A binder for this face of PurS, a subunit of phosphoribosylformylglycinamidine synthase from candidate-phyla bacteria, has to satisfy several kinds of chemistry at once. The strands expose backbone groups among aromatic and small polar side chains, while a neighbouring helix and loops carry charges of both signs. Burying any of these polar groups costs it water, which the binder needs to replace.

The target sequence is: MIKMRVYINSKQGIIDPAGKAIRLGLLNLGYNDTKQVNCGKIIDIEFNHDNAEKAKIETKDMCEKLLANPNMENYSFEIIEREAHI

The starting antibody Fv is: VH: EVQLVESGGGLVQPGGSLRLSCVASGLTSNRDLSSWVRQAPGKGLEWVSAITGKGDFTYYSDSVKGRFTISRDSSMNTLYLQMDSLRVEDTAVYFCARQDSGRYGVVFNQQRTLHYWGQGTLVTVSS VL: QSVVTQPPSVSAAPGQKVTISCSGGSFNIFKSDVSWYQQLPGTAPKLLIYDNNQRPSGIPDRFSGSKSGTSATLDITGLQTGDEADYYCGTRDRKKDTLVFGGGTKLTVL

A model of the two together, with the target as the first chain:
């Protein structure tokens, strides 16, 4: 079984609404040296198979179709758990 | 600062093999994607292969798939390119290049931006 | 053969502006961000522009990039003799999941 961790974040020069809202909140709390806040997502996906190449292709397709907005966001992914049968 | 130093180039006959190495220093992240890019004499840049920082995934151009193998040794910050079944058209300067992961430490999905470059090592394939 | 098209050469006088184009019109390649590289004679390439229009630290603002539709451009203003080099655009081929460079543009400063 393969567990894939997907990271989703804003592209350089694009400020996400959550990061902007958090920065405004931090300024209101007195953290006046806060220049920029960027938020991202971590999405963990478990697969019913142990084929790393298949998982790579599937995860890329998921990111392109659903998990990330290609105009606004970057994504990356890595294997964080792999079970092998002996 | 990041420095990349390639080695292992030389003269080889068609059908032969070579192993290129790239030693990195001054790394900003162990998650940066690493690439090999080649340039034939008088020609443009051609991307060859890439490997993720953890080594989980490898990528190859169609021109080298099945003949070249990219790998890394995390304990020595060394990137390798094993080149088998070499052809005359593989003659080029081979550059080691590396992505900067950016502000999140792991950001490289649709970007194949190469922030750091070595000076290259020459591979000549001829009889 | 590169599937990303650049003019083979451009020239301009010192102090002038030059524009280098990068086009992938027949492929779904330009949904990906574009990067630009400078290769001075006898040296390794150097990143000038990433993410279409972002400059790394140390790159002067007379270098600028933009992307519109199926085309990207690199603008160089205040041209200097030291800018004489080959310039490459790079982008991701989304189908093959590979990096693709344009064919390169030789800039001559006259």

Numbering runs sequentially along each chain and follows no antibody scheme. All structures and outcomes here are computed, not measured. Each mutant is made from the template, meaning the best design so far, and compared with it.

We begin with heavy-chain K54G+N109H. K54 forms a salt bridge with target E78 and a hydrogen bond to the target I79 backbone, while N109 pairs backbone to backbone with target Y75. The mutant ranks far lower. It yields no reliable model of the complex, so contacts cannot tell us which mutation is responsible.

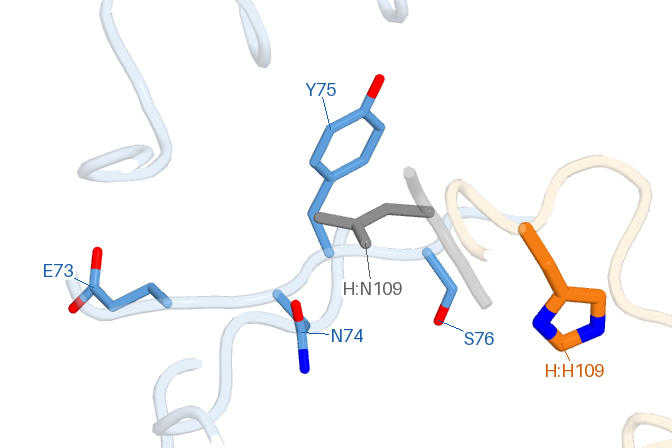
Heavy-chain N109H, with the old side chain gray, the new one orange, and target E73, N74, Y75 and S76 blue. Dashes in these pictures mark polar contacts in a single prediction; the description keeps to bonds found in a majority of the models.

Heavy-chain F57M+R103S+Y104S alters two loops. F57 lies against target M4, K56, F77 and I79, R103 reaches target S10 and Q12, and Y104 covers target N9 and N38. Computed binding goes down sharply, and the pose is uncertain. Losing so much side-chain surface at once is a plausible cause.

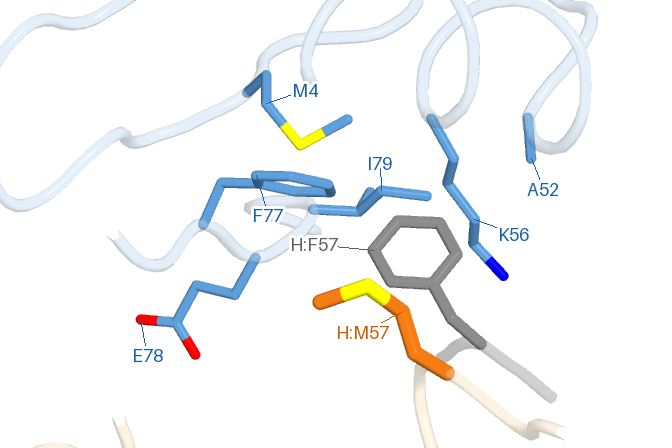
Heavy-chain F57M among target M4, K56, F77 and I79.

In heavy-chain Y104N+F108W, the tyrosine on target N9 and N38 shrinks and the phenylalanine on target S76 grows. This ranks higher and becomes the template. N104 only grazes target N9, but W108 spreads over target Y7, N9, N74, Y75 and S76. The indole's reach across two strands probably explains the gain, although neither mutation is tested alone.

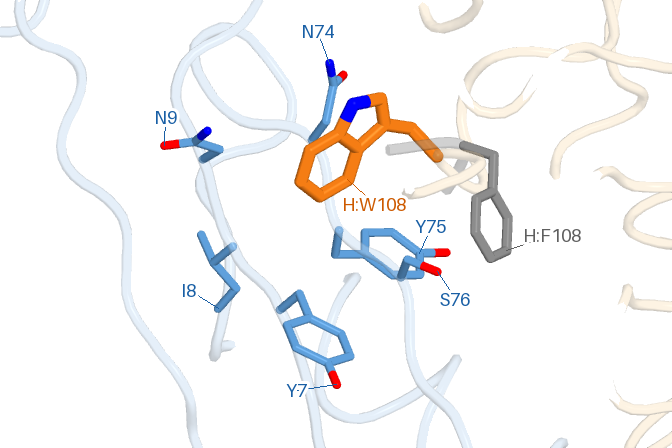
Heavy-chain F108W with target Y7, N9, N74, Y75 and S76.

Next come heavy-chain Y59R+R103K and light-chain K96R. Y59 rests on target K56, whereas R103 merely brushes target Q12 and N38, as K96 does target K60. The mutant ranks far lower, with no dependable pose to inspect. An arginine beside target K56 might be repelled, but that is conjecture.

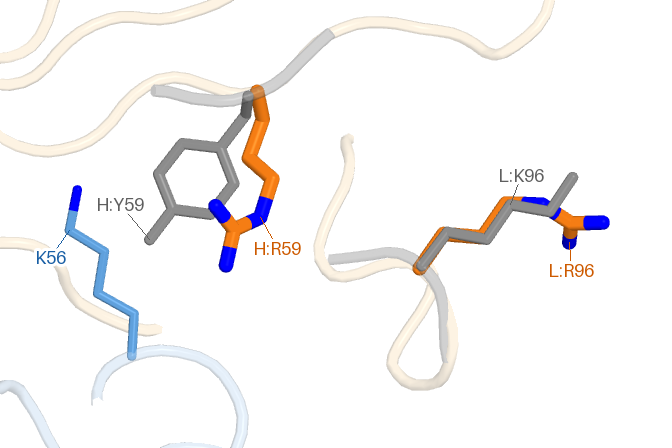
Heavy-chain Y59R and light-chain K96R with target K56.

Heavy-chain N109Q+Q110N is combined with light-chain R92H. N109 and Q110 hydrogen-bond to the target backbone around Y75, and R92 pairs with target E64 while sitting near the like charge of target K60. Computed binding goes up, and all three mutations are kept. Q109 holds the backbone pairing and adds hydrogen bonds to target S76 and the target F77 backbone. N110 keeps its backbone bonds and gains a bond to target N74, while H92 sheds both charge interactions. A better polar fit along the strand, relief of repulsion, or both could account for it.

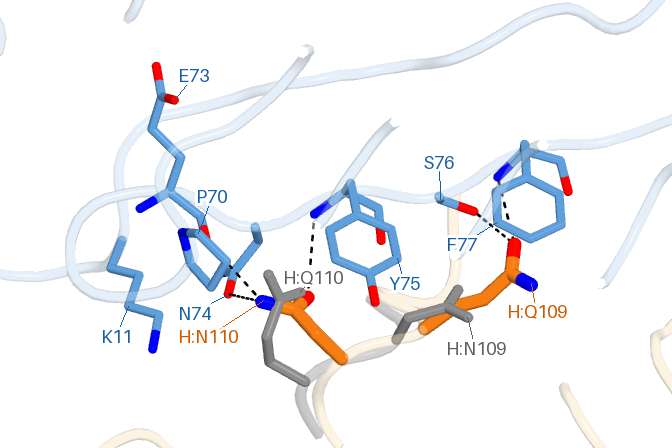
Heavy-chain N109Q+Q110N along target E73, N74, Y75, S76 and F77.

Heavy-chain W108F+Q109Y replaces the indole spanning the two strands and the glutamine bonded to target Y75, S76 and F77. It ranks far below the template. F108 no longer reaches target Y7 or S76, and Y109, though still paired through its backbone, turns toward target K60 and Y75. Uncovering the stretch around target S76 seems the likely cost.

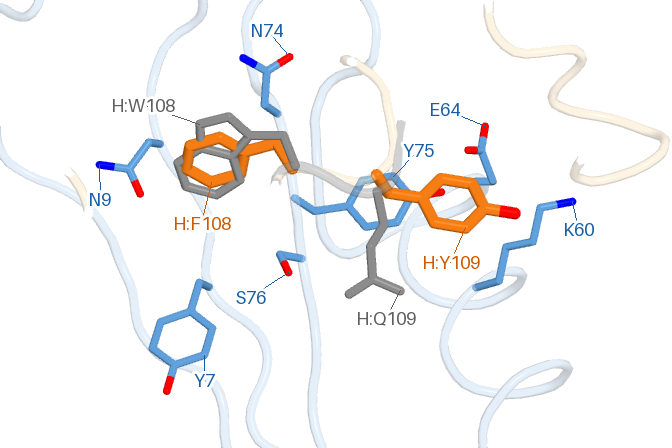
Heavy-chain W108F+Q109Y near target Y7, N9, K60, Y75 and S76.

With heavy-chain T58E+N104Y and light-chain I29V, only T58 starts with a steady contact, a hydrogen bond from its backbone to target K56. Computed binding is essentially unchanged, and the template stays. E58 keeps that bond, which needs no particular side chain, and neither Y104 nor V29 settles on the target.

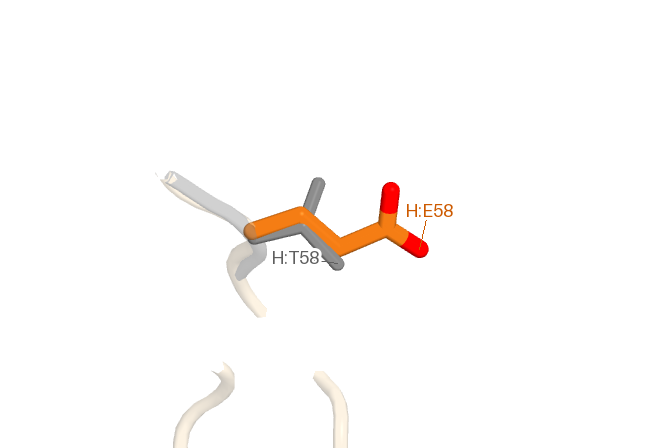
Heavy-chain T58E, with no target residue close enough to draw.

In heavy-chain D56L+V106T+V107I, D56 starts out hydrogen-bonded to the target I79 backbone, V106 lies on target Y7 and S76, and the V107 backbone bonds to target S76. Computed binding falls steeply. L56 touches target I79 without the hydrogen bond, heavy-chain K54 loses its bonds to target E78 and I79, and T106 and I107 hardly meet target S76. Both loops appear to loosen.

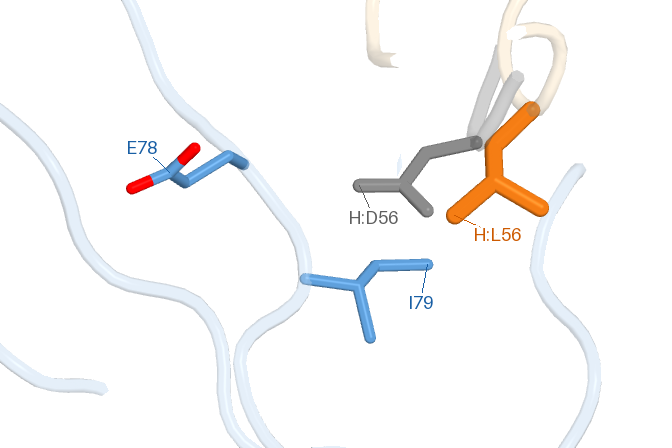
Heavy-chain D56L beside target E78 and I79.

Heavy-chain D100V+N104Y+Q111N changes two residues with no lasting contact, plus Q111, which leans on target N74. The mutant ranks higher and takes over as template. Y104 now lies against target Y7 and N9 and hydrogen-bonds to the target G40 backbone. V100 stays clear of the target, N111 draws back, and heavy-chain Q109 loses its bonds to target S76 and F77. The tyrosine is a tempting explanation, but the same mutation found no contact earlier, so any benefit probably depends on the rest of the loop.

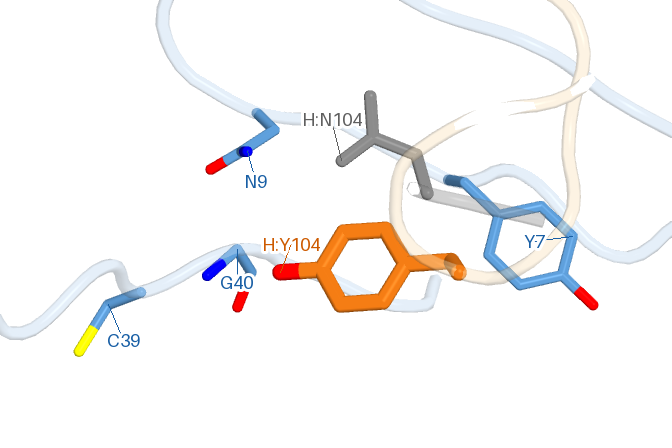
Heavy-chain N104Y with target Y7, N9, C39 and G40.

Heavy-chain Y104N+V106Y+W108F rearranges the aromatics among three residues that all touch target Y7. It ranks lower. Y106 keeps the valine's contacts and adds a hydrogen bond to target N9, but N104 loses target Y7 and G40, and F108 again misses target Y7 and S76. A ring in the middle apparently cannot make up for smaller neighbours.

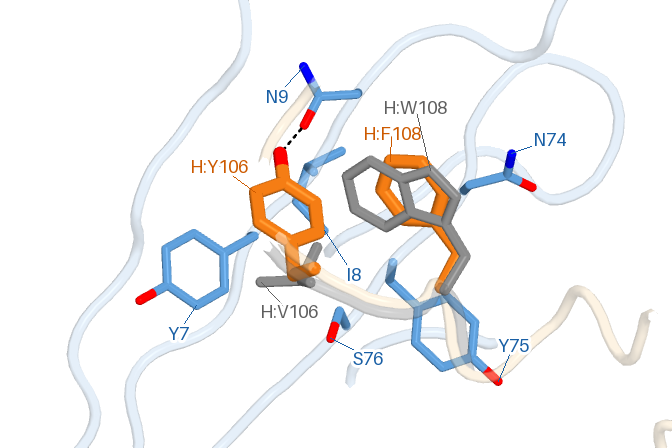
Heavy-chain V106Y+W108F over target Y7, N9, N74, Y75 and S76.

Heavy-chain K54T+Y104R+V106I acts on the lysine paired with target E78, the tyrosine on target Y7, N9 and G40, and the valine on target Y7 and S76. Computed binding goes down. T54 loses touch with the target, R104 only skims target N9 and N38, and I106 retains just target Y7. The missing salt bridge and ring packing may both contribute.

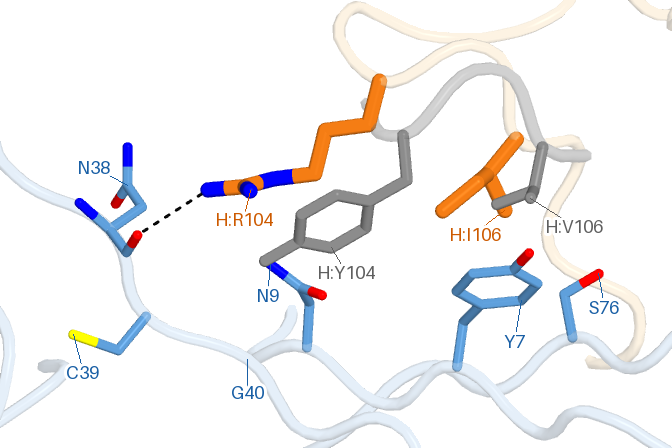
Heavy-chain Y104R+V106I near target Y7, N9, N38, G40 and S76.

Heavy-chain Q109L comes with light-chain S32D. Q109 pairs with the target Y75 backbone and touches target Y75 and F77, while S32 has no regular partner. This mutant ranks higher, and both mutations carry forward. L109 preserves the pairing and sits against target S76 and F77. D32 takes over a salt bridge to target K11 from light-chain D33, and light-chain R94 gains hydrogen bonds to target P70 and N71, despite nearing that lysine. Nonpolar packing and the reorganized light-chain contacts are both credible reasons.

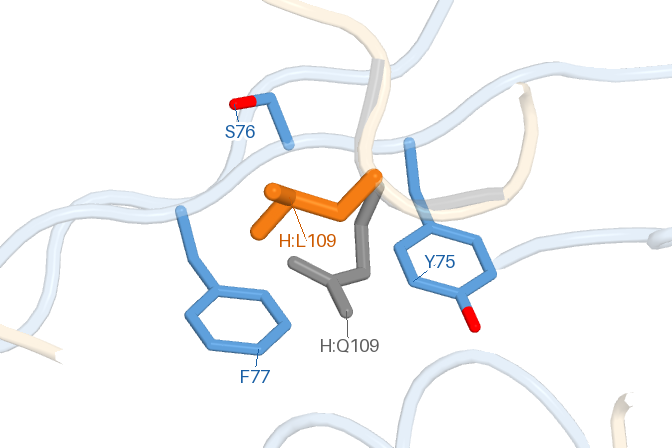
Heavy-chain Q109L beside target Y75, S76 and F77.

Heavy-chain Y59R returns, now with light-chain K31E+K95R. Y59 lies on target K56, the K31 backbone bonds to target K11, and K95 has no steady contact. Computed binding drops a long way. E31 keeps its bond and R95 stays free, but R59 leaves target K56, and nearby heavy-chain D56 and F57 lose target I79 and M4, respectively. Both mutants carrying Y59R fare badly, which suggests that the tyrosine helps seat this loop.

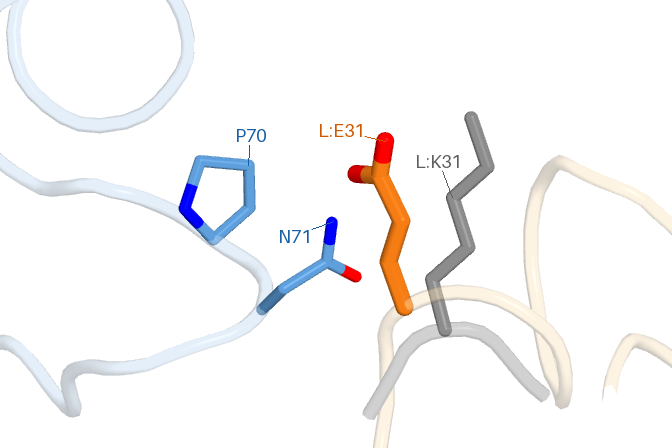
Light-chain K31E near target P70 and N71.

Light-chain D33W+D97T replaces two aspartates, one at the fringe of target K11 and one against target K60. The pair ranks lower. W33 gains contacts with target K11, Q12 and I14, and T97 still touches target K60, but light-chain K31 loses its backbone bond to target K11. The contacts do not clearly explain this, though removing negative charge near lysines may matter.

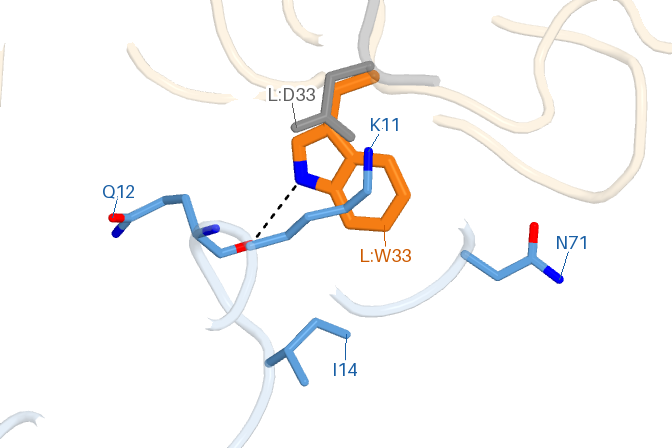
Light-chain D33W with target K11, Q12, I14 and N71.

Consider heavy-chain R103Y+Y104R+N110F. R103 touches target N9 and N38, Y104 reaches target Y7, N9 and G40, and N110 hydrogen-bonds to the backbone of target E73 and Y75. The result ranks far lower. Y103 disengages, R104 holds only a bond to the target S10 backbone, and F110 scarcely meets target Y75. Even the backbone pairing of heavy-chain L109 goes, perhaps because a phenyl ring cannot supply the amide's hydrogen bonds next door.

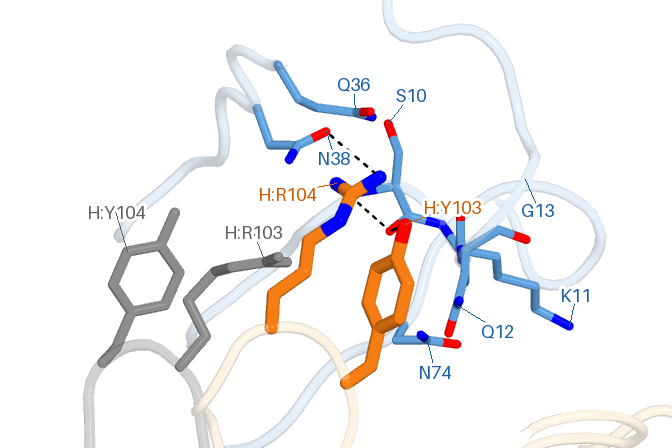
Heavy-chain R103Y+Y104R near target S10, K11, Q12 and N38, with the old binder laid onto the new pose.

Heavy-chain F57L and light-chain D97G trim the ring lying on target M4, K56, F77 and I79 and the aspartate on target K60. Computed binding goes down markedly. L57 keeps the other contacts but falls short of target M4, G97 all but leaves target K60, and light-chain R94 loses its bond to target N71. Poorer filling of the hydrophobic patch or a more flexible light-chain loop could be responsible.

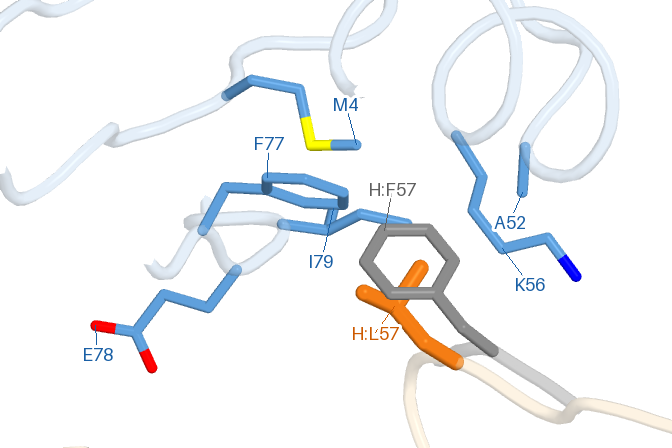
Heavy-chain F57L among target M4, K56, F77 and I79.

Heavy-chain D56I+W108V is paired with light-chain R94L. D56 bonds to target I79, W108 spans the two strands, and R94 contacts target K60, E64, P70 and N71. This ranks lower. I56 loses the hydrogen bond, V108 reaches only target N74, and L94 gives up target P70 and N71. New contacts from heavy-chain V106 to target S76 and E78 may cushion these losses.

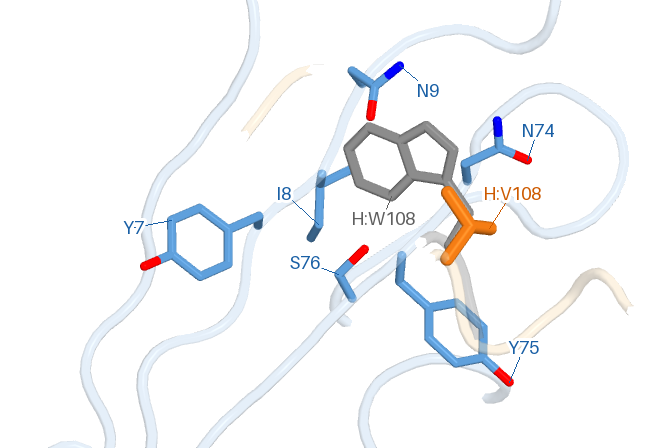
Heavy-chain W108V with target Y7, N9, N74, Y75 and S76.

Heavy-chain K54T+F57E with light-chain D32Y changes the partner of target E78, the ring on the hydrophobic patch and the partner of target K11. The mutant ranks far beneath the template. E57 forms a salt bridge with target K56, but sits near the like charge of target E53 and abandons target M4, F77 and I79. T54 makes no steady contact, and Y32 bonds to target E64 instead. The new polar contacts seem poor compensation for the packing and charge pairs surrendered.

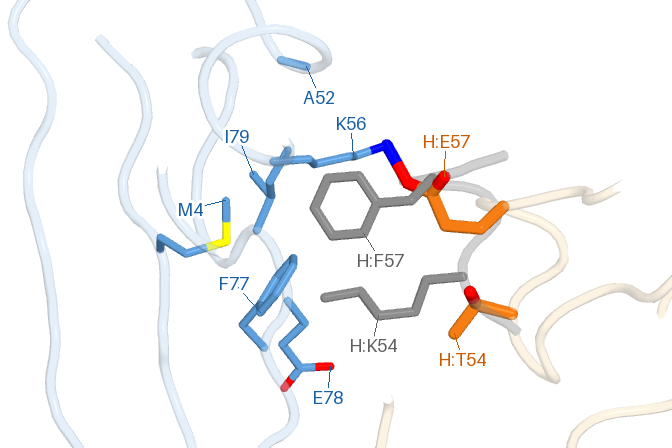
Heavy-chain K54T+F57E near target M4, K56, F77, E78 and I79.

The best design overall is therefore the template established by heavy-chain Q109L and light-chain S32D. Relative to the start it carries heavy-chain D100V+F108W+N109L+Q110N+Q111N and light-chain S32D+R92H, with heavy-chain Y104 removed and later restored. It ranks far higher than the starting Fv, and its interface is predicted with confidence.

Its sequence is: VH: EVQLVESGGGLVQPGGSLRLSCVASGLTSNRDLSSWVRQAPGKGLEWVSAITGKGDFTYYSDSVKGRFTISRDSSMNTLYLQMDSLRVEDTAVYFCARQVSGRYGVVWLNNRTLHYWGQGTLVTVSS VL: QSVVTQPPSVSAAPGQKVTISCSGGSFNIFKDDVSWYQQLPGTAPKLLIYDNNQRPSGIPDRFSGSKSGTSATLDITGLQTGDEADYYCGTHDRKKDTLVFGGGTKLTVL

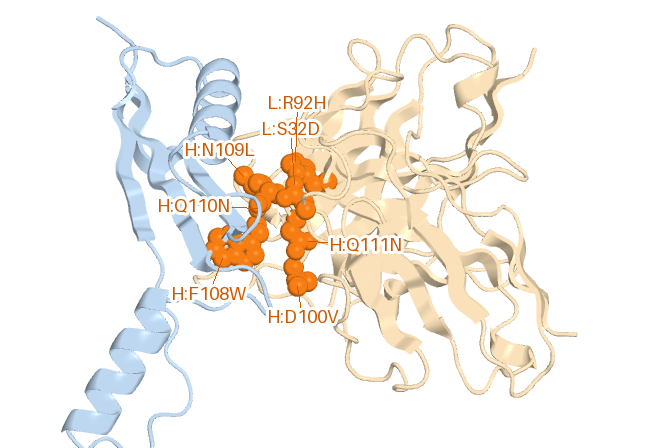
The whole final complex, with the target pale blue, the binder pale orange and side chains that differ from the start as orange spheres.

The predictions favor a binder whose third heavy-chain CDR follows the target strand from E73 to F77 and covers the strand beside it. That calls for a broad aromatic at heavy-chain 108, where tryptophan reaches across target Y7 and S76, and a small amide at 110 to satisfy the target backbone. Heavy-chain 109 should keep its backbone paired with target Y75, and the best design has leucine there against target F77. Heavy-chain V106 and Y104 extend the cover, provided the loop brings the tyrosine into contact.

Further along, the models prefer the second heavy-chain CDR as it began: phenylalanine at 57 on target M4, F77 and I79, lysine at 54 for target E78, aspartate at 56 for the target I79 backbone, and tyrosine at 59 along target K56. Light-chain aspartates at 32 and 97 suit target K11 and K60, and light-chain R94 bonds to the target loop at P70 and N71.

Computed binding tends to go down when the aromatics at heavy-chain 57 and 108 shrink, when a charge enters heavy-chain 57 or 59, when heavy-chain K54 is removed, or when a nonpolar side chain replaces the hydrogen-bonding one at heavy-chain 56 or 110. Since every mutant combines mutations, each of these preferences is an inference from the pattern as a whole.